# Designing an antibody Fv against the flagellar protein FliT

This site on FliT, a flagellar protein from Bacillaceae, posed a problem of mixed chemistry. Its helices displayed hydrophobic side chains among acidic and basic ones, so a binder had to cover nonpolar surface without leaving buried charges unpaired. All structures and binding effects described here were predicted by computation, not measured in a laboratory.

Target sequence: MSTLDSLFMVTEELLDLLSLPIEKEKREEAIERINSLLDSRDNLIADIKPPYTEKEKQLGAEIVRMNKIIDAKLAEIKLEIQTDLALVKKGKTISKKYTNPYQVGPADGMFFDKRK

Starting Fv: VH: QVQLVQSGAEVKKPGSSVKVSCKASGGLSNDDILSWVRQAPGQGLEYLGEVILIIDDTNYNKKFKGRVTITADKSTSTAYMELSSLRSEDTAVYYCARGPIVGLSTLNALEYWGQGTMVTVSS VL: DVVMTQSPLSLPVTLGQPASISCRSSQSPPEILTNMSINWFQQRPGQSPRRLIYKLSNRDSGVPDRFSGSGSGTDFTLKISRVEAEDVGVYYCMQILLGLRTFGQGTKLEIK

Modelled complex:
Amino acid sequence: MSTLDSLFMVTEELLDLLSLPIEKEKREEAIERINSLLDSRDNLIADIKPPYTEKEKQLGAEIVRMNKIIDAKLAEIKLEIQTDLALVKKGKTISKKYTNPYQVGPADGMFFDKRK
Amino acid sequence: QVQLVQSGAEVKKPGSSVKVSCKASGGLSNDDILSWVRQAPGQGLEYLGEVILIIDDTNYNKKFKGRVTITADKSTSTAYMELSSLRSEDTAVYYCARGPIVGLSTLNALEYWGQGTMVTVSS
Amino acid sequence: DVVMTQSPLSLPVTLGQPASISCRSSQSPPEILTNMSINWFQQRPGQSPRRLIYKLSNRDSGVPDRFSGSGSGTDFTLKISRVEAEDVGVYYCMQILLGLRTFGQGTKLEIK
Repeated sequence: MSTLDSLFMVTEELLDLLSLPIEKEKREEAIERINSLLDSRDNLIADIKPPYTEKEKQLGAEIVRMNKIIDAKLAEIKLEIQTDLALVKKGKTISKKYTNPYQVGPADGMFFDKRK
Repeated sequence: QVQLVQSGAEVKKPGSSVKVSCKASGGLSNDDILSWVRQAPGQGLEYLGEVILIIDDTNYNKKFKGRVTITADKSTSTAYMELSSLRSEDTAVYYCARGPIVGLSTLNALEYWGQGTMVTVSS
Repeated sequence: DVVMTQSPLSLPVTLGQPASISCRSSQSPPEILTNMSINWFQQRPGQSPRRLIYKLSNRDSGVPDRFSGSGSGTDFTLKISRVEAEDVGVYYCMQILLGLRTFGQGTKLEIK
């Protein structure tokens, strides 16, 4: 299995995960899985170098299209989390999970952007 | 469950343009890909292009060289395909088709089809 | 440019007998793309096309178990284990590659 095949499989899994509704009670587990897949992608991307065969260009083009959709999905999730945190602060929630910077990410979405 | 209802038949002269509409019952979401496929009389299916709603991006079959424009209006749940500089060879039934982005982006499309719109190009 | 070649173009079949439709791609993309990008469609007389199979072998909801898809590389097959009267129509394979969707010429299935 080539590095690009592995990158495609991990990218597809990430898109599958992002395409399903994420229940609030399972959100932390989903974010951990998303971050794990982003880490795997970063490691695989580091090993990919030109020049590319025609088959590699074809596979890469599909990955690029999936990446655009993934980026849009991650932006939607980031906004959803930011909105929920604003509502929690006004509602005086007791849960410490919402004050954990790791789970919410710093600076409004650097949480995902660094991994792409 | 999901229905795509297309606009009615059109008769056009060579050199003119046609715009076919496709309304999605139940609405359009960011997860939808709207594609257009045509079928000339007695012939097979030919892909024209698509719009990917979540990224507001289009993809076109290069055979049409900019004669095709595909758009969507989420507020009216309607997609459009416009074909310009019509030729007699463009006489066909034009179908819209819809598929959600479920997992594999553009690889999971054309799940639901409209009823087709006959476009006749004749002098 | 991808060309999808179907055979046979005309397929007369006796009711209750199996049918097999072949489709060949002119390009050999990475196997993972090929296996995941092959779709099959049915068009009954006077109707819009209907997707039967996506991602090589997955049946859409409501598609009977008698339909199955398989293949690898550039060669793909749609099988109908027992042809029924409602199966009359034209069958198309399609490959999705580089944002293009390329249909085969179609196979007309008829009852003898």

Residues were numbered sequentially along each chain, not by an antibody scheme. Each step was made on the best design so far, called the reference, and compared with it.

Step 1. Light-chain Q27L lowered predicted affinity. Gln27, in CDR-L1, had hydrogen-bonded to target Gln58, which a leucine side chain cannot do. That loss was a plausible cause, although the variant could not be placed reliably on the target. The starting design remained the reference.

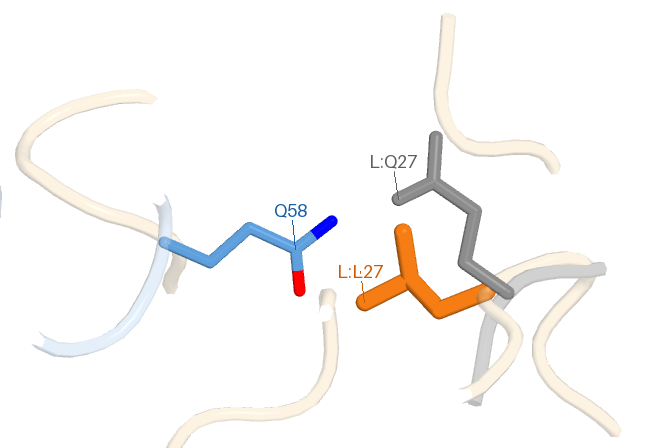
Light-chain Q27L is overlaid on the reference pose beside target Gln58, with the old side chain gray, the new one orange and the target blue. Dashes in these pictures mark polar contacts in a single prediction; the description keeps to bonds found in a majority of the models.

Step 2. Heavy-chain V102G gave higher predicted affinity and became the reference. In CDR-H3, valine had grazed target Ser19, whereas glycine lay lightly against Leu15, Asp16 and Ser19. Removing the branched side chain may have let the loop settle against this helix. Elsewhere, light-chain Ile32 gained contact with target Leu59, and heavy-chain Ile54 lost contact with target Ile69.

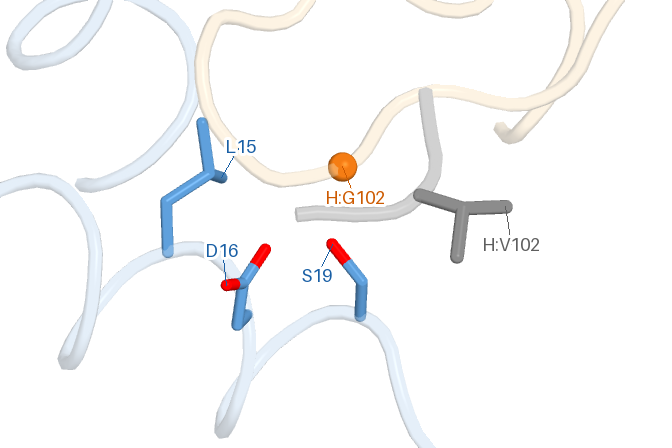
Heavy-chain V102G is shown with target Leu15, Asp16 and Ser19.

Step 3. With heavy-chain G103L, predicted affinity was far lower, so glycine stayed. Its backbone had hydrogen-bonded to target Asp16, and the variant yielded no dependable pose. Leucine probably crowded the helix or disfavored the backbone shape needed for that bond.

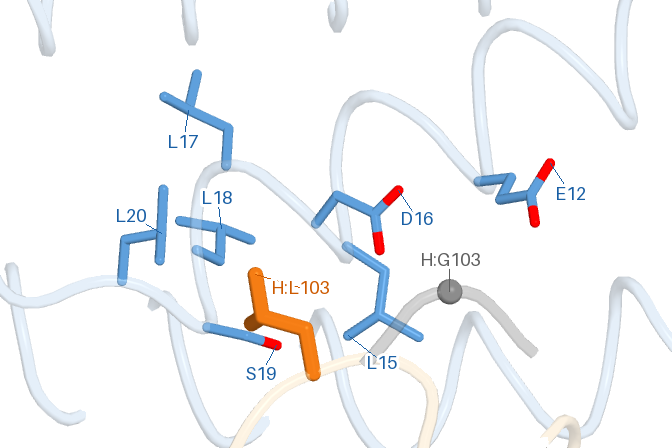
Heavy-chain G103L is overlaid on the reference pose near target Leu15, Asp16, Ser19 and Leu20.

Step 4. Heavy-chain I54L left predicted affinity about the same and was not kept. Both isomers rested against target Ala72 and Lys73 from CDR-H2, and leucine also reached Glu76. Heavy-chain Ile101 gained a backbone hydrogen bond to target Ser19, but heavy-chain Ile52 and Ile55 came off target Ile69, so the changes may have cancelled.

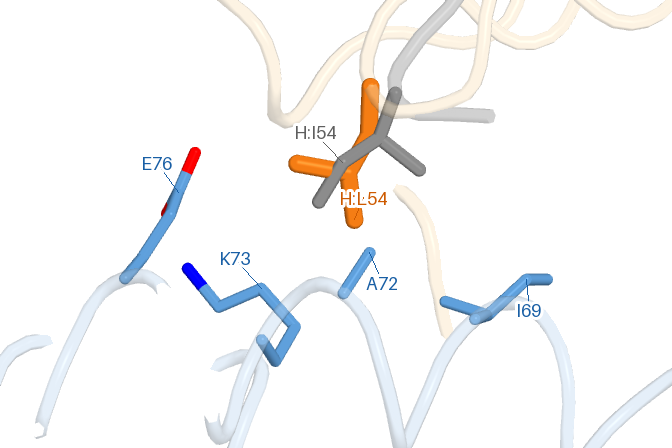
Heavy-chain I54L is shown with target Ile69, Ala72, Lys73 and Glu76.

Step 5. Heavy-chain G102M and light-chain Q27L together lowered predicted affinity sharply, and both were dropped. Gly102 had brushed target Leu15, Asp16 and Ser19, while Gln27 by now only skimmed target Gln58. No trustworthy pose emerged. Methionine may have been too bulky, but Q27L had already been unfavorable alone, so the blame could not be apportioned.

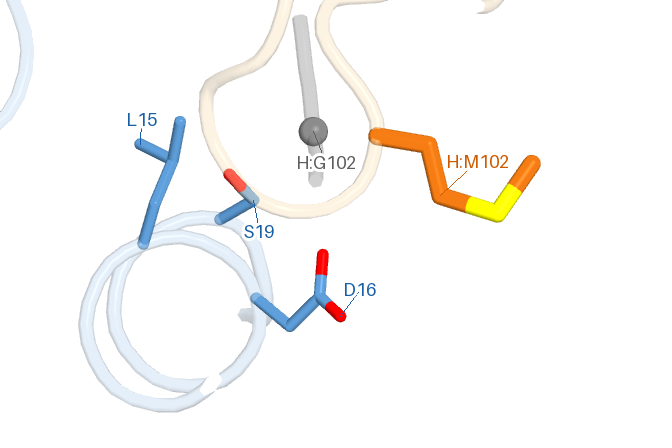
Heavy-chain G102M is overlaid on the reference pose beside target Leu15, Asp16 and Ser19.

Step 6. Light-chain G99D made little difference to predicted affinity, and the reference stood. This CDR-L3 glycine had made marginal contact with target Glu62 and Arg65. Aspartate only grazed Arg65 and formed no salt bridge, suggesting that a nearby opposite charge was not enough.

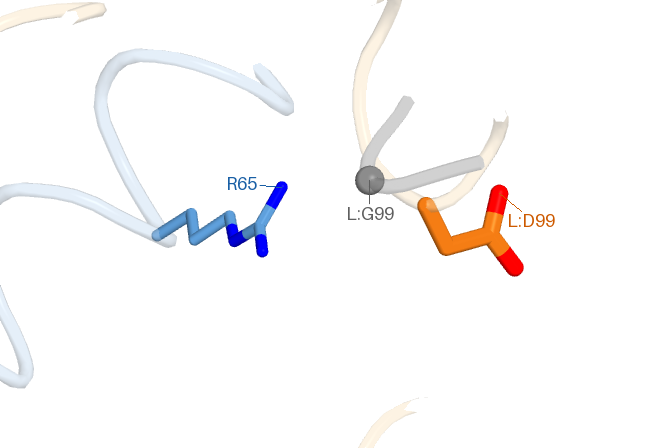
Light-chain G99D is shown with target Arg65.

Step 7. After light-chain I32Y, predicted affinity was essentially unchanged, so isoleucine stayed. It had covered target Asp5, Phe8, Met9 and Leu59. Tyrosine kept the first three and hydrogen-bonded to Asp5, while heavy-chain Ile54 regained target Ile69. However, light-chain Pro30 withdrew from target Lys55 and Gln58, and light-chain Leu33 from target Leu59, perhaps offsetting those gains.

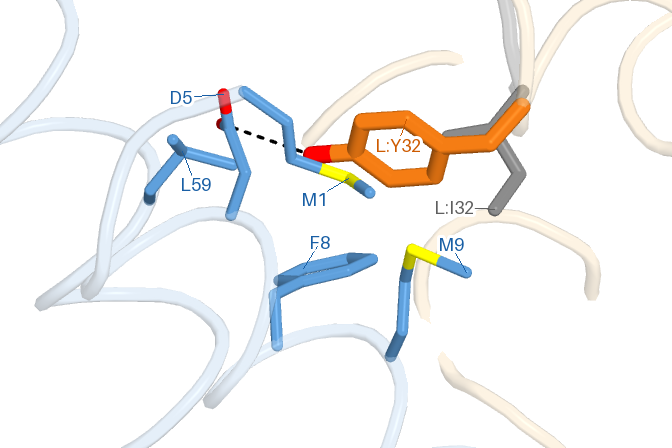
Light-chain I32Y is shown near target Asp5, Phe8, Met9 and Leu59, with the old binder overlaid on the new pose.

Step 8. Heavy-chain D57E raised predicted affinity and was carried forward. In the reference, this CDR-H2 aspartate had scarcely reached target Lys68, whereas glutamate formed a salt bridge with it. The charge was the same, so the extra methylene probably helped by bringing the carboxylate within easier reach of the lysine.

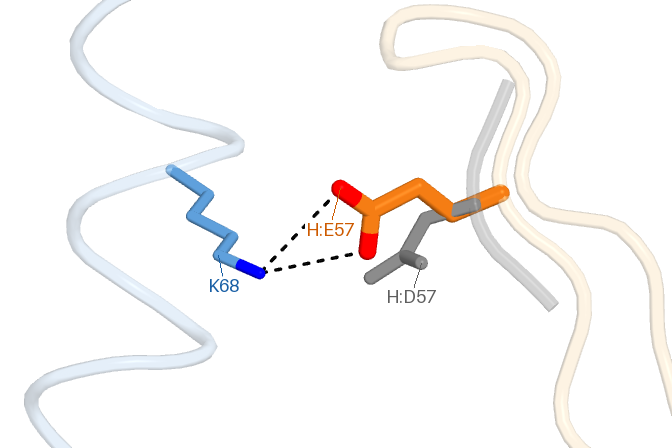
Heavy-chain D57E is shown with target Lys68.

Step 9. Combining heavy-chain T106G with light-chain P30S produced higher predicted affinity, and both entered the reference. Thr106 had lightly touched target Arg65 and Ile69, while glycine made no lasting contact. Pro30 had leaned on target Lys55 and Gln58, while serine only brushed target Lys55 and Leu59. These sparser contacts did not explain the gain, and neither replacement was tested alone.

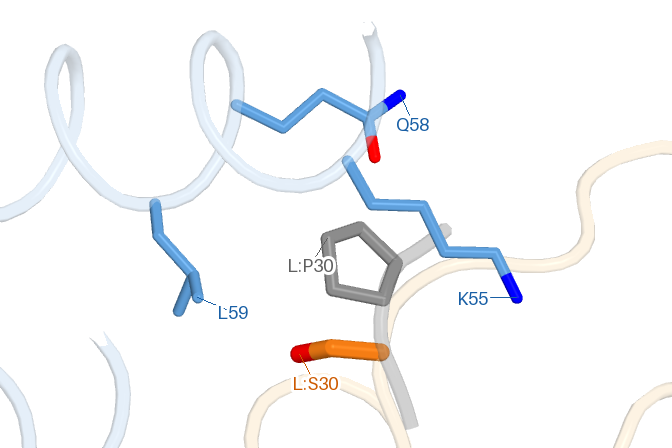
Light-chain P30S is shown with target Lys55, Gln58 and Leu59.

Step 10. Light-chain L98Q held predicted affinity about level and was set aside. Leucine, in CDR-L3, had lain against target Gln58, whereas glutamine hydrogen-bonded through its backbone to target Glu62. The position apparently tolerated either a polar or a nonpolar side chain.

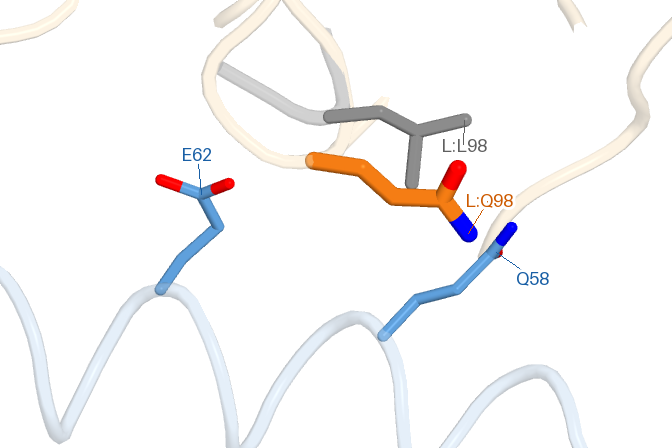
Light-chain L98Q is shown with target Gln58 and Glu62.

Step 11. With light-chain M36A, predicted affinity was higher, making this the new reference. The CDR-L1 methionine had contacted target Phe8 and Glu12, and alanine kept only Phe8. Across the interface, heavy-chain Val2 now met target Pro101, while heavy-chain Ser29 packed against target Tyr98 and heavy-chain Asp32 hydrogen-bonded to it. The benefit may therefore have been indirect, with the smaller side chain letting the Fv engage this target loop.

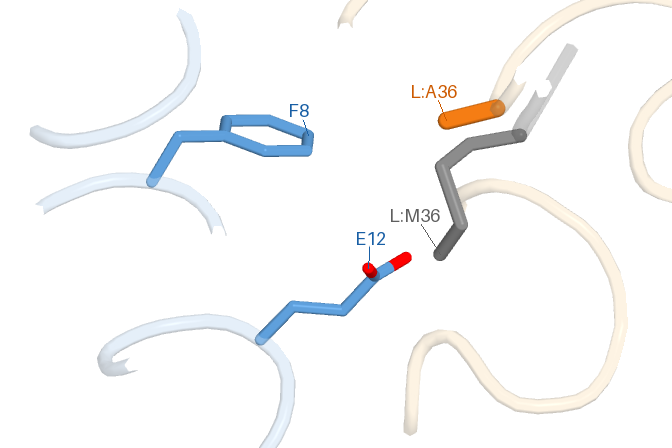
Light-chain M36A is shown with target Phe8 and Glu12.

Step 12. Heavy-chain D32K led to lower predicted affinity and was discarded. The CDR-H1 aspartate had hydrogen-bonded to target Tyr98 and Tyr102, but lysine found no stable partner. The pose shifted, separating heavy-chain Val2 and Ser29 from the target loop and breaking the salt bridge between heavy-chain Asp31 and target Lys73. A short hydrogen-bond acceptor seemed to suit the tyrosine hydroxyls better than a long cation did.

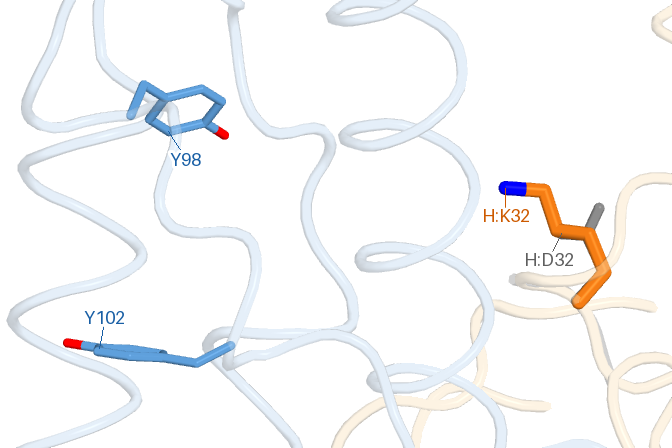
Heavy-chain D32K is shown with target Tyr98 and Tyr102.

Step 13. For heavy-chain P100V, predicted affinity was similar, and proline was retained. It had rested on target Tyr102, whereas valine had no consistent contact. The pose shifted, and heavy-chain Val2, Ser29 and Asp32 lost the contacts gained in step 11. The contacts did not explain why this cost so little, which cast doubt on how much that loop contributed.

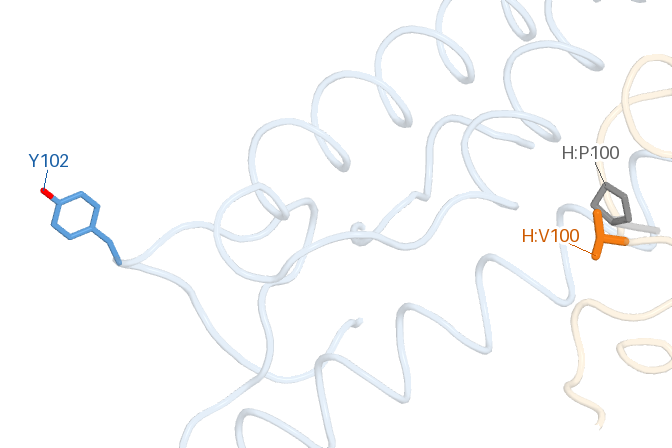
Heavy-chain P100V is shown with target Tyr102.

Step 14. Heavy-chain N30Y sent predicted affinity far lower and was rejected. Asparagine had hydrogen-bonded to target Glu76, but tyrosine lay against target Lys57 in a different binding pose. The large ring possibly did not fit where the compact amide had been.

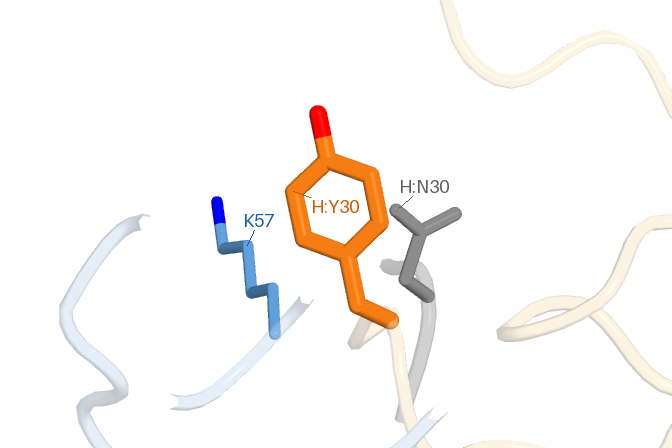
Heavy-chain N30Y is shown beside target Lys57, with the old binder overlaid on the new pose.

Step 15. Heavy-chain I54V had no clear effect on predicted affinity, leaving the reference in place. Isoleucine had contacted target Ala72, and the smaller valine contacted both Ala72 and Lys73. Together with step 4, this suggested that the exact aliphatic shape mattered little here.

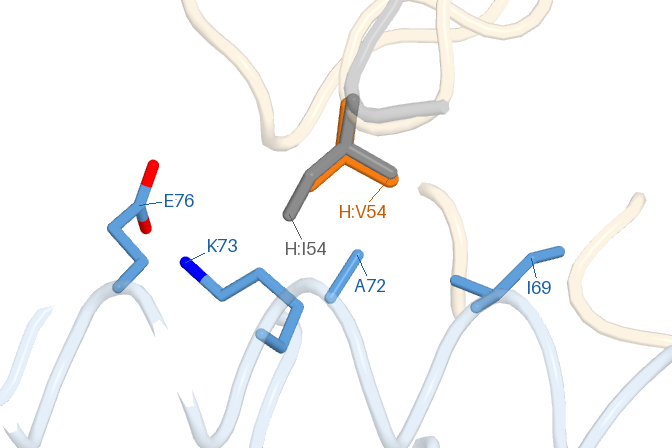
Heavy-chain I54V is shown with target Ile69, Ala72, Lys73 and Glu76.

Step 16. The heavy-chain replacements I54L and E57D jointly lowered predicted affinity, and neither was kept. Leucine extended the contact with target Ala72 to Ile69 and Lys73. Aspartate preserved the salt bridge to target Lys68 but lost glutamate's packing against it. The pose also shifted, undoing the loop contacts from step 11. Steps 4 and 8 pointed to the shorter acid as the likelier cause, although both had used earlier references.

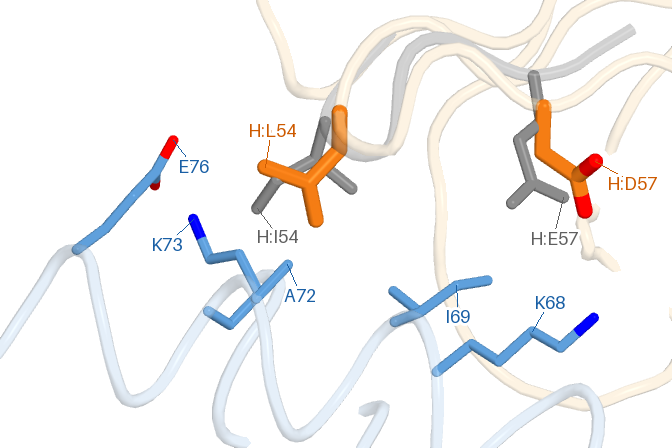
Heavy-chain I54L and E57D are shown with target Lys68, Ile69, Ala72, Lys73 and Glu76.

Step 17. When heavy-chain G102E and G103H were combined, predicted affinity was far lower, and both glycines stayed. Gly102 had skimmed target Leu15, Asp16 and Ser19, and the Gly103 backbone had bonded to Asp16. The variant could not be positioned with confidence. Crowding would fit steps 3 and 5, and target Asp16 may also have repelled the glutamate, but the two replacements were not separated.

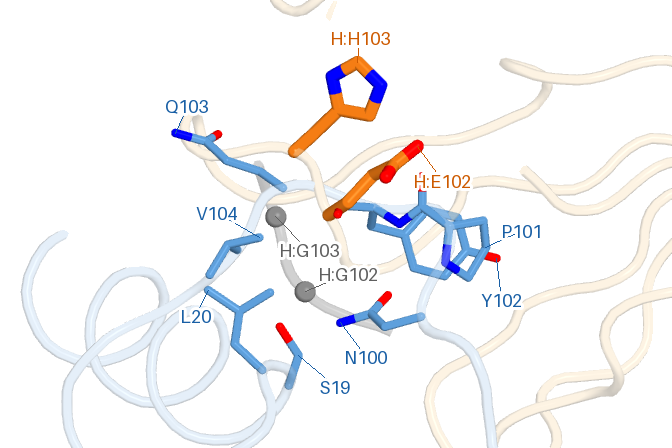
Heavy-chain G102E and G103H are overlaid on the reference pose with target Ser19, Leu20 and Asn100 through Val104.

The best design was the one from step 11, carrying heavy-chain D57E, V102G and T106G with light-chain P30S and M36A. Its predicted affinity was far higher than that of the starting Fv, and its interface was modelled with confidence.

Final Fv: VH: QVQLVQSGAEVKKPGSSVKVSCKASGGLSNDDILSWVRQAPGQGLEYLGEVILIIDETNYNKKFKGRVTITADKSTSTAYMELSSLRSEDTAVYYCARGPIGGLSGLNALEYWGQGTMVTVSS VL: DVVMTQSPLSLPVTLGQPASISCRSSQSPSEILTNASINWFQQRPGQSPRRLIYKLSNRDSGVPDRFSGSGSGTDFTLKISRVEAEDVGVYYCMQILLGLRTFGQGTKLEIK

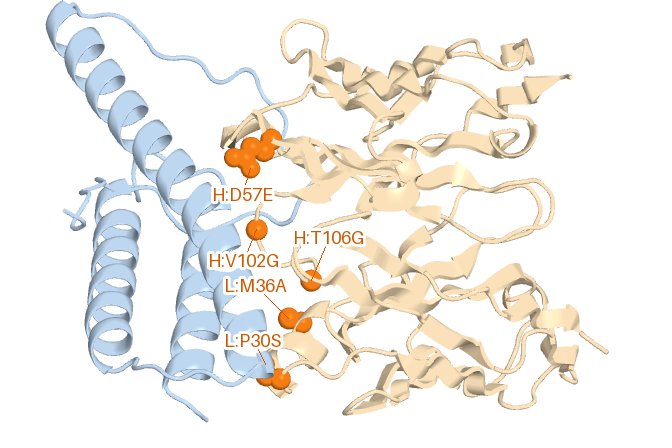
The final complex shows the target in pale blue and the binder in pale orange, with side chains that differ from the start as orange spheres.

Overall, the predictions favored a compact CDR-H3, with glycines at heavy-chain 102 and 103 and backbone hydrogen bonds from heavy-chain Gly103 and Leu104 to target Asp16. Aliphatic side chains covered the nonpolar patches: heavy-chain Ile52, Ile55 and Ile101 on target Ile69, and light-chain Ile32, Leu33 and the small Ala36 on target Phe8. Heavy-chain Asp31, Glu50 and Glu57 paired with target Lys73, Arg65 and Lys68, respectively, and light-chain Lys55 paired with target Glu12. Short polar side chains suited heavy-chain 30 and 32, which faced target Glu76 and the loop tyrosines.

Heavy-chain 54 and light-chain 98 tolerated the single replacements tried. The predictions argued against bulk at heavy-chain 102 and 103, tyrosine at heavy-chain 30, lysine at heavy-chain 32, the shorter acid at heavy-chain 57 and leucine in place of light-chain Gln27.